Design review of a nanobody against an Acinetobacter macro domain-containing protein

The target was a macro domain-containing protein from Acinetobacter.

Target sequence: MYRYHNEEKVTALPNDQIFVFGSNLAGNHYRGAAKTALENFGAMQGVGRGWSGQSFAIPTKNEHDQAMPLHQIQHYIDDFKIYTRNHAKLTYFVTGVGCGSTGFHLQDIAPLFKGISENVILPSRFKQFLEQ

Starting nanobody, numbered sequentially along the chain: QVQLQESGGGLVQAGGSLRLSCTTSGLTGEYLRMSWFRQAPGEEREFVGAIDRLLGYTDYADSVKGRFTISRDNAKNTFYLQMNSLKTEDTAVYYCAASALDPNRPAFGIPYWGQGTQVTVSS

Predicted complex (target, then binder):
Amino acid sequence: MYRYHNEEKVTALPNDQIFVFGSNLAGNHYRGAAKTALENFGAMQGVGRGWSGQSFAIPTKNEHDQAMPLHQIQHYIDDFKIYTRNHAKLTYFVTGVGCGSTGFHLQDIAPLFKGISENVILPSRFKQFLEQ
Amino acid sequence: QVQLQESGGGLVQAGGSLRLSCTTSGLTGEYLRMSWFRQAPGEEREFVGAIDRLLGYTDYADSVKGRFTISRDNAKNTFYLQMNSLKTEDTAVYYCAASALDPNRPAFGIPYWGQGTQVTVSS
Repeated sequence: MYRYHNEEKVTALPNDQIFVFGSNLAGNHYRGAAKTALENFGAMQGVGRGWSGQSFAIPTKNEHDQAMPLHQIQHYIDDFKIYTRNHAKLTYFVTGVGCGSTGFHLQDIAPLFKGISENVILPSRFKQFLEQ
Repeated sequence: QVQLQESGGGLVQAGGSLRLSCTTSGLTGEYLRMSWFRQAPGEEREFVGAIDRLLGYTDYADSVKGRFTISRDNAKNTFYLQMNSLKTEDTAVYYCAASALDPNRPAFGIPYWGQGTQVTVSS
């Protein structure tokens, strides 16, 4: 059983929660959840993947802001899974990674999160595509 | 307690190279990121680059990409900044920083800072 949230525009989280957002590899955080992460959660321009402040970037676009193939995105989501398992005291608040301006459908993105650890809160929109 | 100490700074001619070291003590599994910053007189502290502890990701400011490389030697608890093709605008005090988890503070990743090491690039 996975954990879910219904929030769409979050600008603050409890101190033990990490804002997880979709990025491009160049770390150009200029719109959507990436802009929110930059403004509110300590994301940094130029940092397109991994932890920064109270945020974690999962790349869905390459350094030219073009959507990456799902198998590349899966690689970064698998890295995120490793990160969450190694930091069990934190909670990870996952946005609709890849489903905004990058344009992926939920049925393509949500299954990539199968096997995520219990300290991760996923968008409730993912539920129908994660639970067998 | 966490301590960071930079070394390897000095005077170098433009086009030259230097390697800075940051030796750490007291860091445990709670540190998440090692970073290099620099500050020229009268300017704000500027991000240079970082390496992620767990995943090994490296990130660099555009101004240093292709010229600077961050690496680490876990056996020596040391992080390095290899600076090649140095320019006069690289003149600054260079600081290493470690971002650590502290759930009792409002800002995650509160950095521990070294004392800094001067790099001077002459023409």

All structures and binding effects described here were predicted by computation, and none was measured in a laboratory.

Round 1 made Y57R in CDR2, and the binder was predicted to hold the target more tightly. Tyr57 had rested against target Arg49, Gly50 and Tyr76 and hydrogen-bonded to Asp79. Arg57 stayed against Arg49 and formed a salt bridge with Asp79, which probably outweighed having two positive side chains close together. Elsewhere, binder Trp113 replaced Phe47 against target Met44. The variant became the parent, the design on which further substitutions were made.

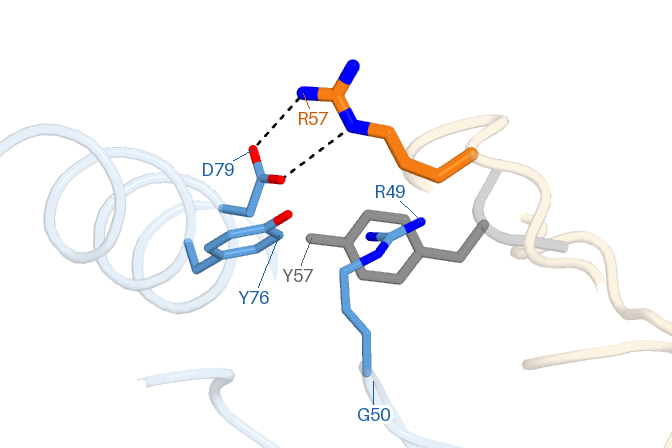
Y57R, with the old side chain in gray, the new one in orange, and target Arg49, Gly50, Tyr76 and Asp79 in blue. The close-ups each come from a single predicted structure, whose polar contacts are dashed; the text follows the consensus of the predictions, so the two can differ.

For F108I in CDR3, round 2, binding was expected to be stronger than the parent's. Phe108 had touched target Asn15, Ile18 and Gln54, whereas Ile108 kept only Gln54. The smaller side chain may have let the binder settle better, since its Asp52 gained a hydrogen bond to target Tyr83, and its Arg105 and Pro106 reached target Asn15 and Leu90, respectively. F108I was carried forward.

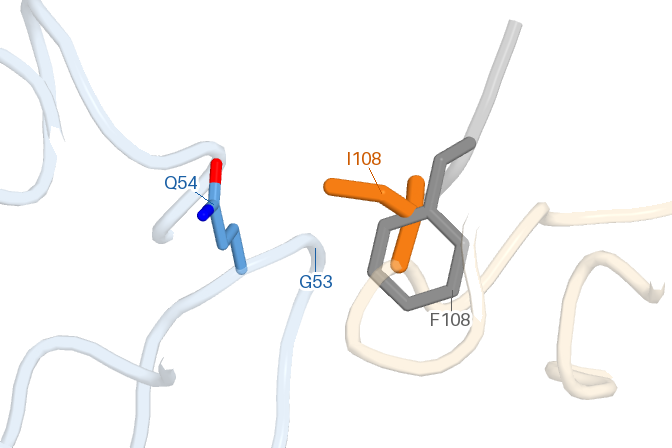
F108I beside target Gly53 and Gln54, with the old binder laid onto the new pose.

In round 3, modelling of A107G gave severely impaired binding. Ala107 in CDR3 had nestled against target Asp16, Gln17 and Ile18, its backbone hydrogen-bonding to Asn15 and Trp51. The variant could not be placed reliably on the target. Glycine removes the methyl group and frees the backbone, and either change could have undone this close fit. The parent kept Ala107.

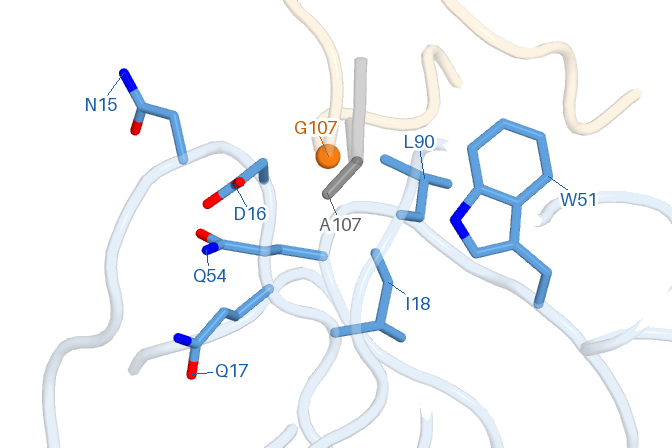
A107G among target residues including Asn15, Asp16, Gln17, Ile18 and Trp51.

The P106E variant of round 4 was predicted to bind far worse and was dropped. Pro106 in CDR3 had leaned on target Leu90, and with glutamate no dependable binding arrangement emerged. A charged side chain is a poor partner for leucine, and losing the proline ring may also have relaxed the loop.

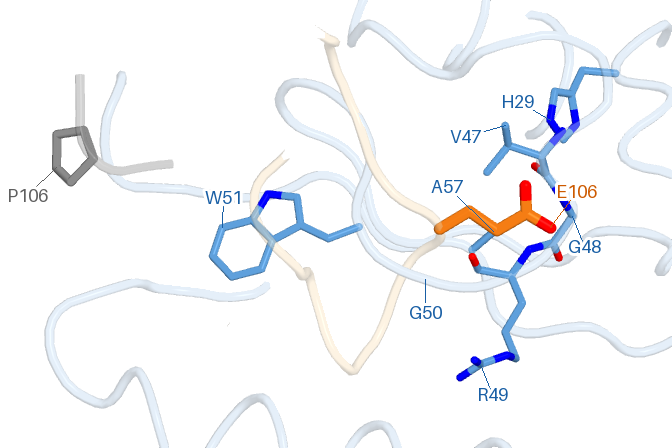
P106E laid onto the parent's pose, with target residues including Val47, Arg49 and Trp51.

Round 5 tried P103G, also in CDR3, and predicted affinity fell sharply. Neither residue made a stable contact with the target, yet the binder shifted and its Ala107 lost hold of target Asn15, Asp16 and Gln17. Pro103, which was retained, probably supported the interface by shaping the loop.

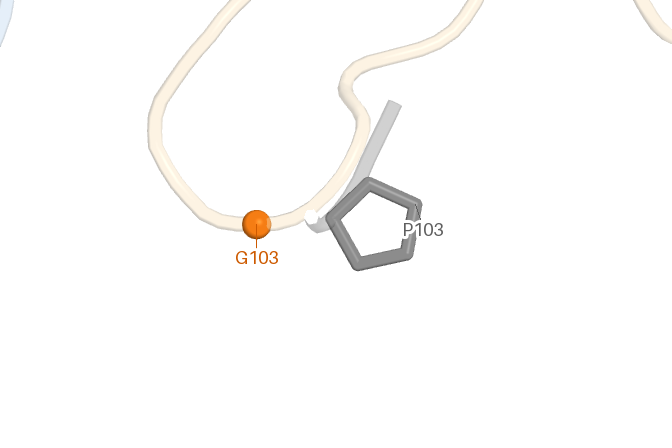
P103G, with no target residue near enough to be drawn.

Round 6 compared R57F+I108F with the parent, and computed binding was much worse. Phe57 still lay against target Arg49 but could not form the salt bridge with Asp79. Phe108 kept target Gln54, while the neighbouring loop residues lost target Asn15 and Leu90. The first two rounds suggested that both substitutions hurt, but their shares could not be separated, and neither was kept.

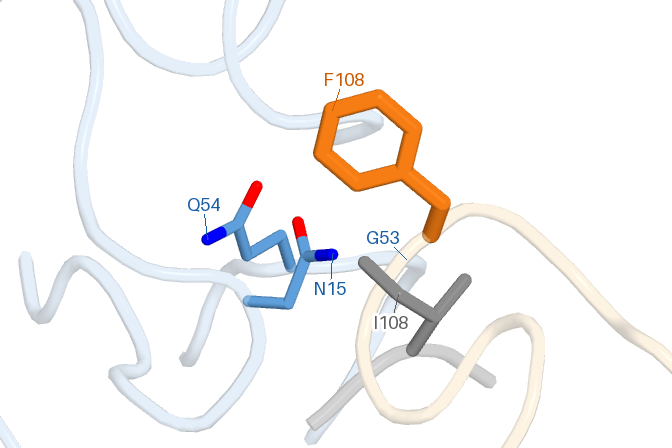
The I108F substitution beside target Asn15, Gly53 and Gln54.

With R33G in CDR1, round 7, the binder was predicted to hold the target far more loosely. Arg33 had hydrogen-bonded to the backbone of target Arg49. Glycine has no side chain to span that gap, a plausible reason why no convincing complex formed. Arg33 stayed.

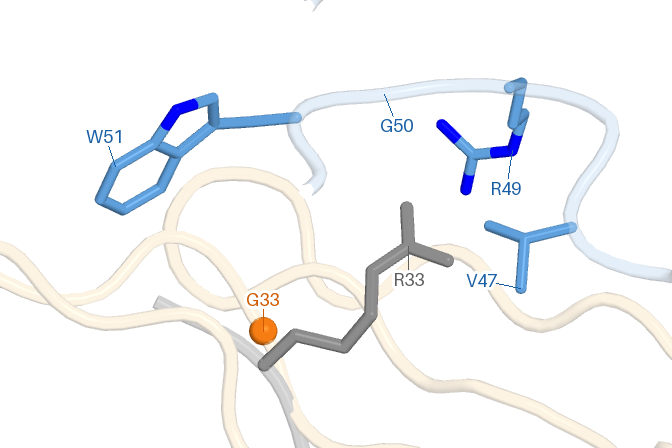
R33G beside target Val47, Arg49, Gly50 and Trp51.

For I108L in round 8, binding was expected to be much weaker than the parent's. Ile108 had sat against target Gln54, while the leucine variant found no reliable position and was discarded. The contacts did not explain this. Because the two residues match in size, isoleucine's branching next to the backbone may have been what mattered.

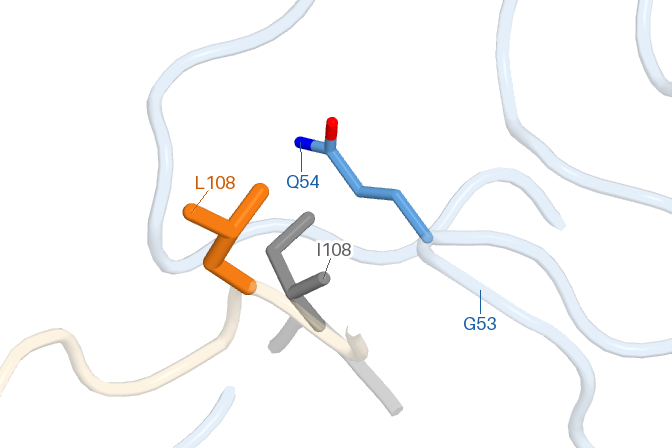
I108L beside target Gly53 and Gln54.

Modelling of T58V+L101S in round 9 showed greatly impaired binding. Thr58 in CDR2 had only grazed target Arg49, whereas Leu101 in CDR3 had packed against target Trp51. The variant had no trustworthy placement and was rejected. A small polar serine would cover the tryptophan poorly, but the valine could also have contributed.

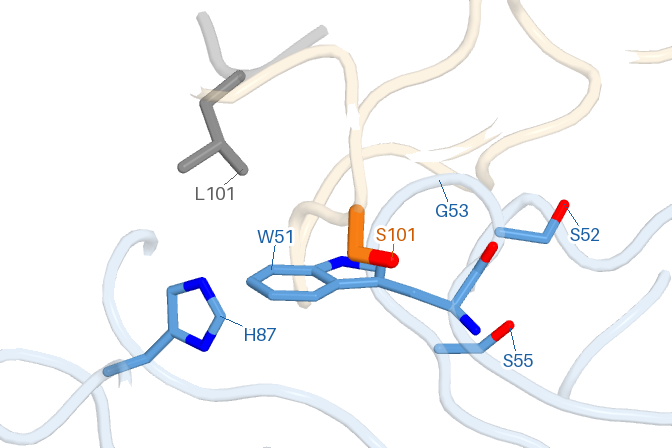
L101S laid onto the parent's pose, with target residues including Trp51, Ser52 and Gly53.

The I108W variant of round 10 was predicted to bind much worse. Trp108 kept target Gln54 and reached Asn15, but binder Arg105 and Ala107 lost their contacts with that asparagine, and Pro106 left target Leu90. New packing elsewhere on target Trp51 and His87 did not compensate. Like phenylalanine, the large ring appeared to displace its neighbours, and Ile108 remained.

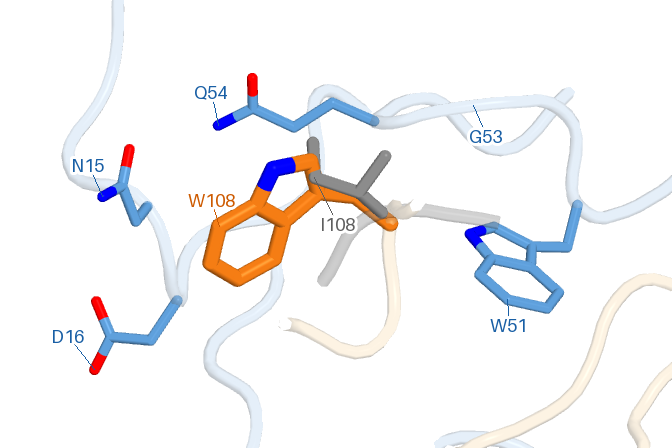
I108W among target Asn15, Asp16, Trp51, Gly53 and Gln54.

Round 11 tried R105Q in CDR3, and predicted affinity dropped steeply. Arg105 had touched target Asn15, and the glutamine variant could not be positioned with confidence. That contact hardly explained so large a loss, so the arginine, which was kept, may have mattered for loop shape or charge.

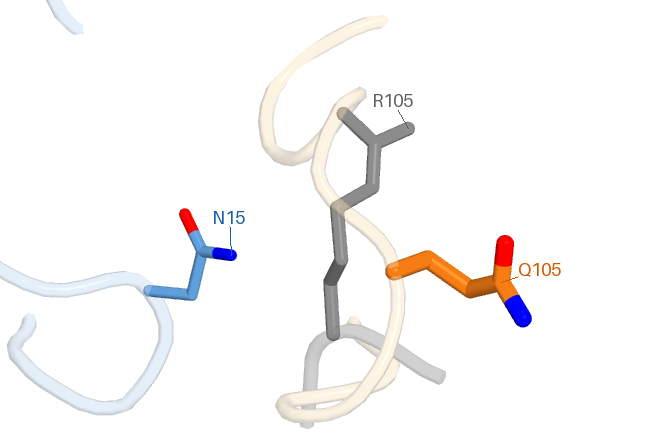
R105Q beside target Asn15.

Round 12 set L101F against the parent, and computed binding was far worse. Where Leu101 had met only target Trp51, Phe101 also reached Ile18, Gln54 and Leu90. However, the binder moved, its Tyr31 replacing Leu32 on target Trp51 and its Arg105 and Pro106 losing their partners. The ring seemed to gain contacts at the expense of the overall fit, and it was not adopted.

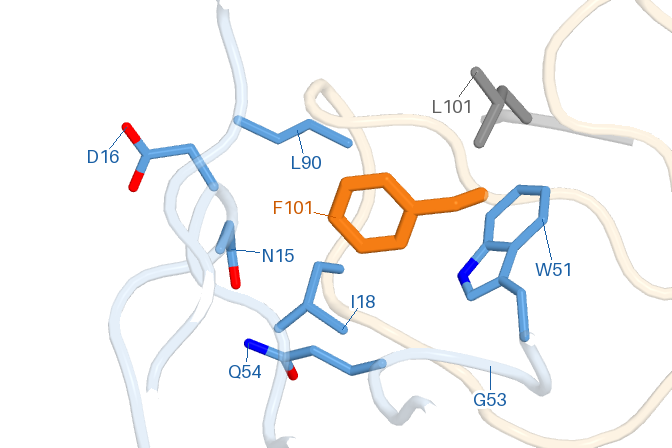
L101F among target residues including Ile18, Trp51, Gln54 and Leu90.

With G109I in CDR3, round 13, the binder was predicted to hold the target about as well as the parent. Gly109 had shared a backbone hydrogen bond with target Gly53, and Ile109 instead packed against Gly53 and Trp51. This nonpolar contact may have offset losing both that bond and the contacts of binder Arg105 and Pro106. The parent was unchanged.

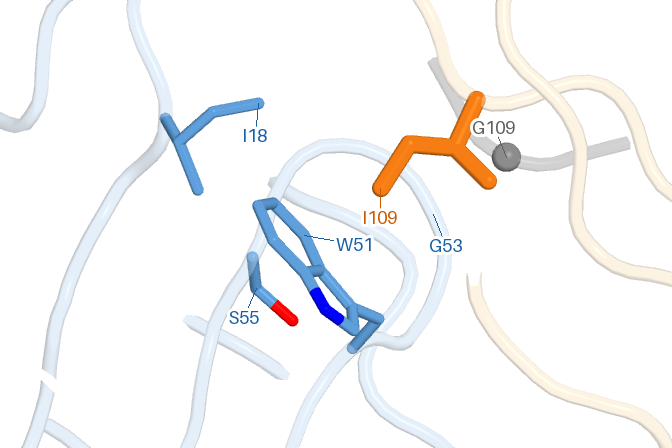
G109I beside target Ile18, Trp51, Gly53 and Ser55.

For L54I+L55F in round 14, binding was expected to be far weaker than the parent's. Both CDR2 leucines had lain on Ile82 and Tyr83 of a target helix, with Leu54 extending to its Asn86 and Leu55 to its Asp79. No credible complex was found for the variant, which was set aside. Altered branching, added bulk or both may have spoiled the fit.

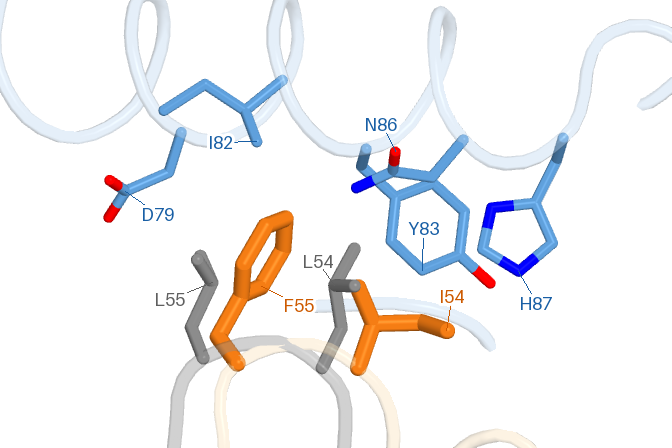
L54I+L55F beside target Asp79, Ile82, Tyr83, Asn86 and His87.

In round 15, modelling of D59S in CDR2 gave heavily impaired binding. Asp59 had formed a salt bridge with target Arg49, and the serine variant had no well-defined placement. The acid, which was retained, may also have made it easier for binder Arg57 to sit beside that positive target residue.

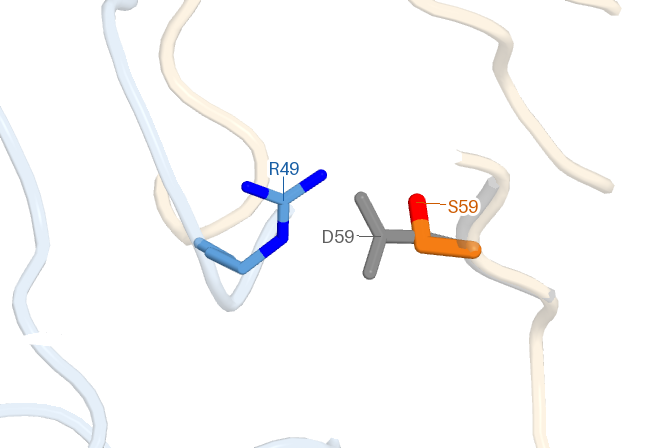
D59S laid onto the parent's pose, beside target Arg49.

The S99T+P111A variant of round 16 was predicted to bind the target better. Neither CDR3 position had made a steady contact before, and now Thr99 brushed target Trp51 and Ala111 brushed target Met44. Binder Arg33 traded its hydrogen bond to the backbone of target Arg49 for bonds to the Trp51 backbone and Ser52, while binder Arg105 left target Asn15. The gain may therefore have been indirect, and neither substitution could be credited alone. Both were kept.

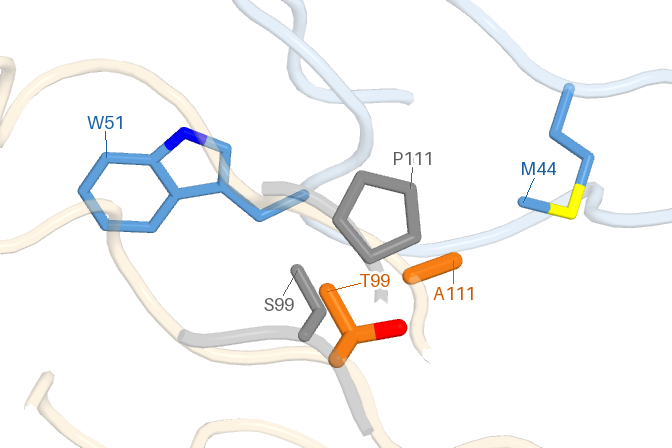
S99T+P111A beside target Met44 and Trp51.

The best design overall was Y57R+S99T+F108I+P111A, which had a confidently modelled interface and was predicted to bind far better than the starting nanobody.

Final sequence: QVQLQESGGGLVQAGGSLRLSCTTSGLTGEYLRMSWFRQAPGEEREFVGAIDRLLGRTDYADSVKGRFTISRDNAKNTFYLQMNSLKTEDTAVYYCAATALDPNRPAIGIAYWGQGTQVTVSS

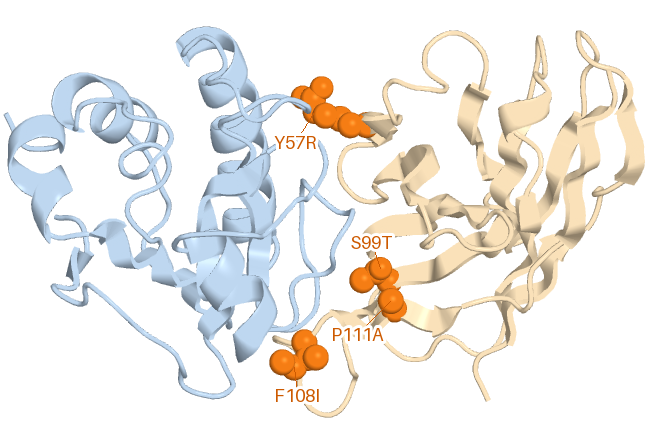
The whole final complex, with the target in pale blue, the binder in pale orange, and side chains that differ from the start as orange spheres.

Against this target, the predictions favored complementary charges in CDR2, with Arg57 facing target Asp79 and Asp59 facing target Arg49. On the target helix they favored binder leucines at 54 and 55 over Ile82 and Tyr83, with binder Asp52 hydrogen-bonding to the tyrosine. Around target Trp51, the best design used medium-sized nonpolar side chains, Leu32 and Leu101, and a long hydrogen-bond donor, Arg33.

In CDR3 the predictions favored a small Ala107 against target Asp16 and Ile18 and a beta-branched Ile108 against target Gly53 and Gln54. Binder Pro103, Arg105 and Pro106 appeared worth preserving even without steady contacts in the final complex, while position 109 tolerated isoleucine. The changes to avoid, on these predictions, were glycine at 33, 103 or 107, aromatic rings at 101 or 108, leucine at 108, and loss of the charges at 57 and 59.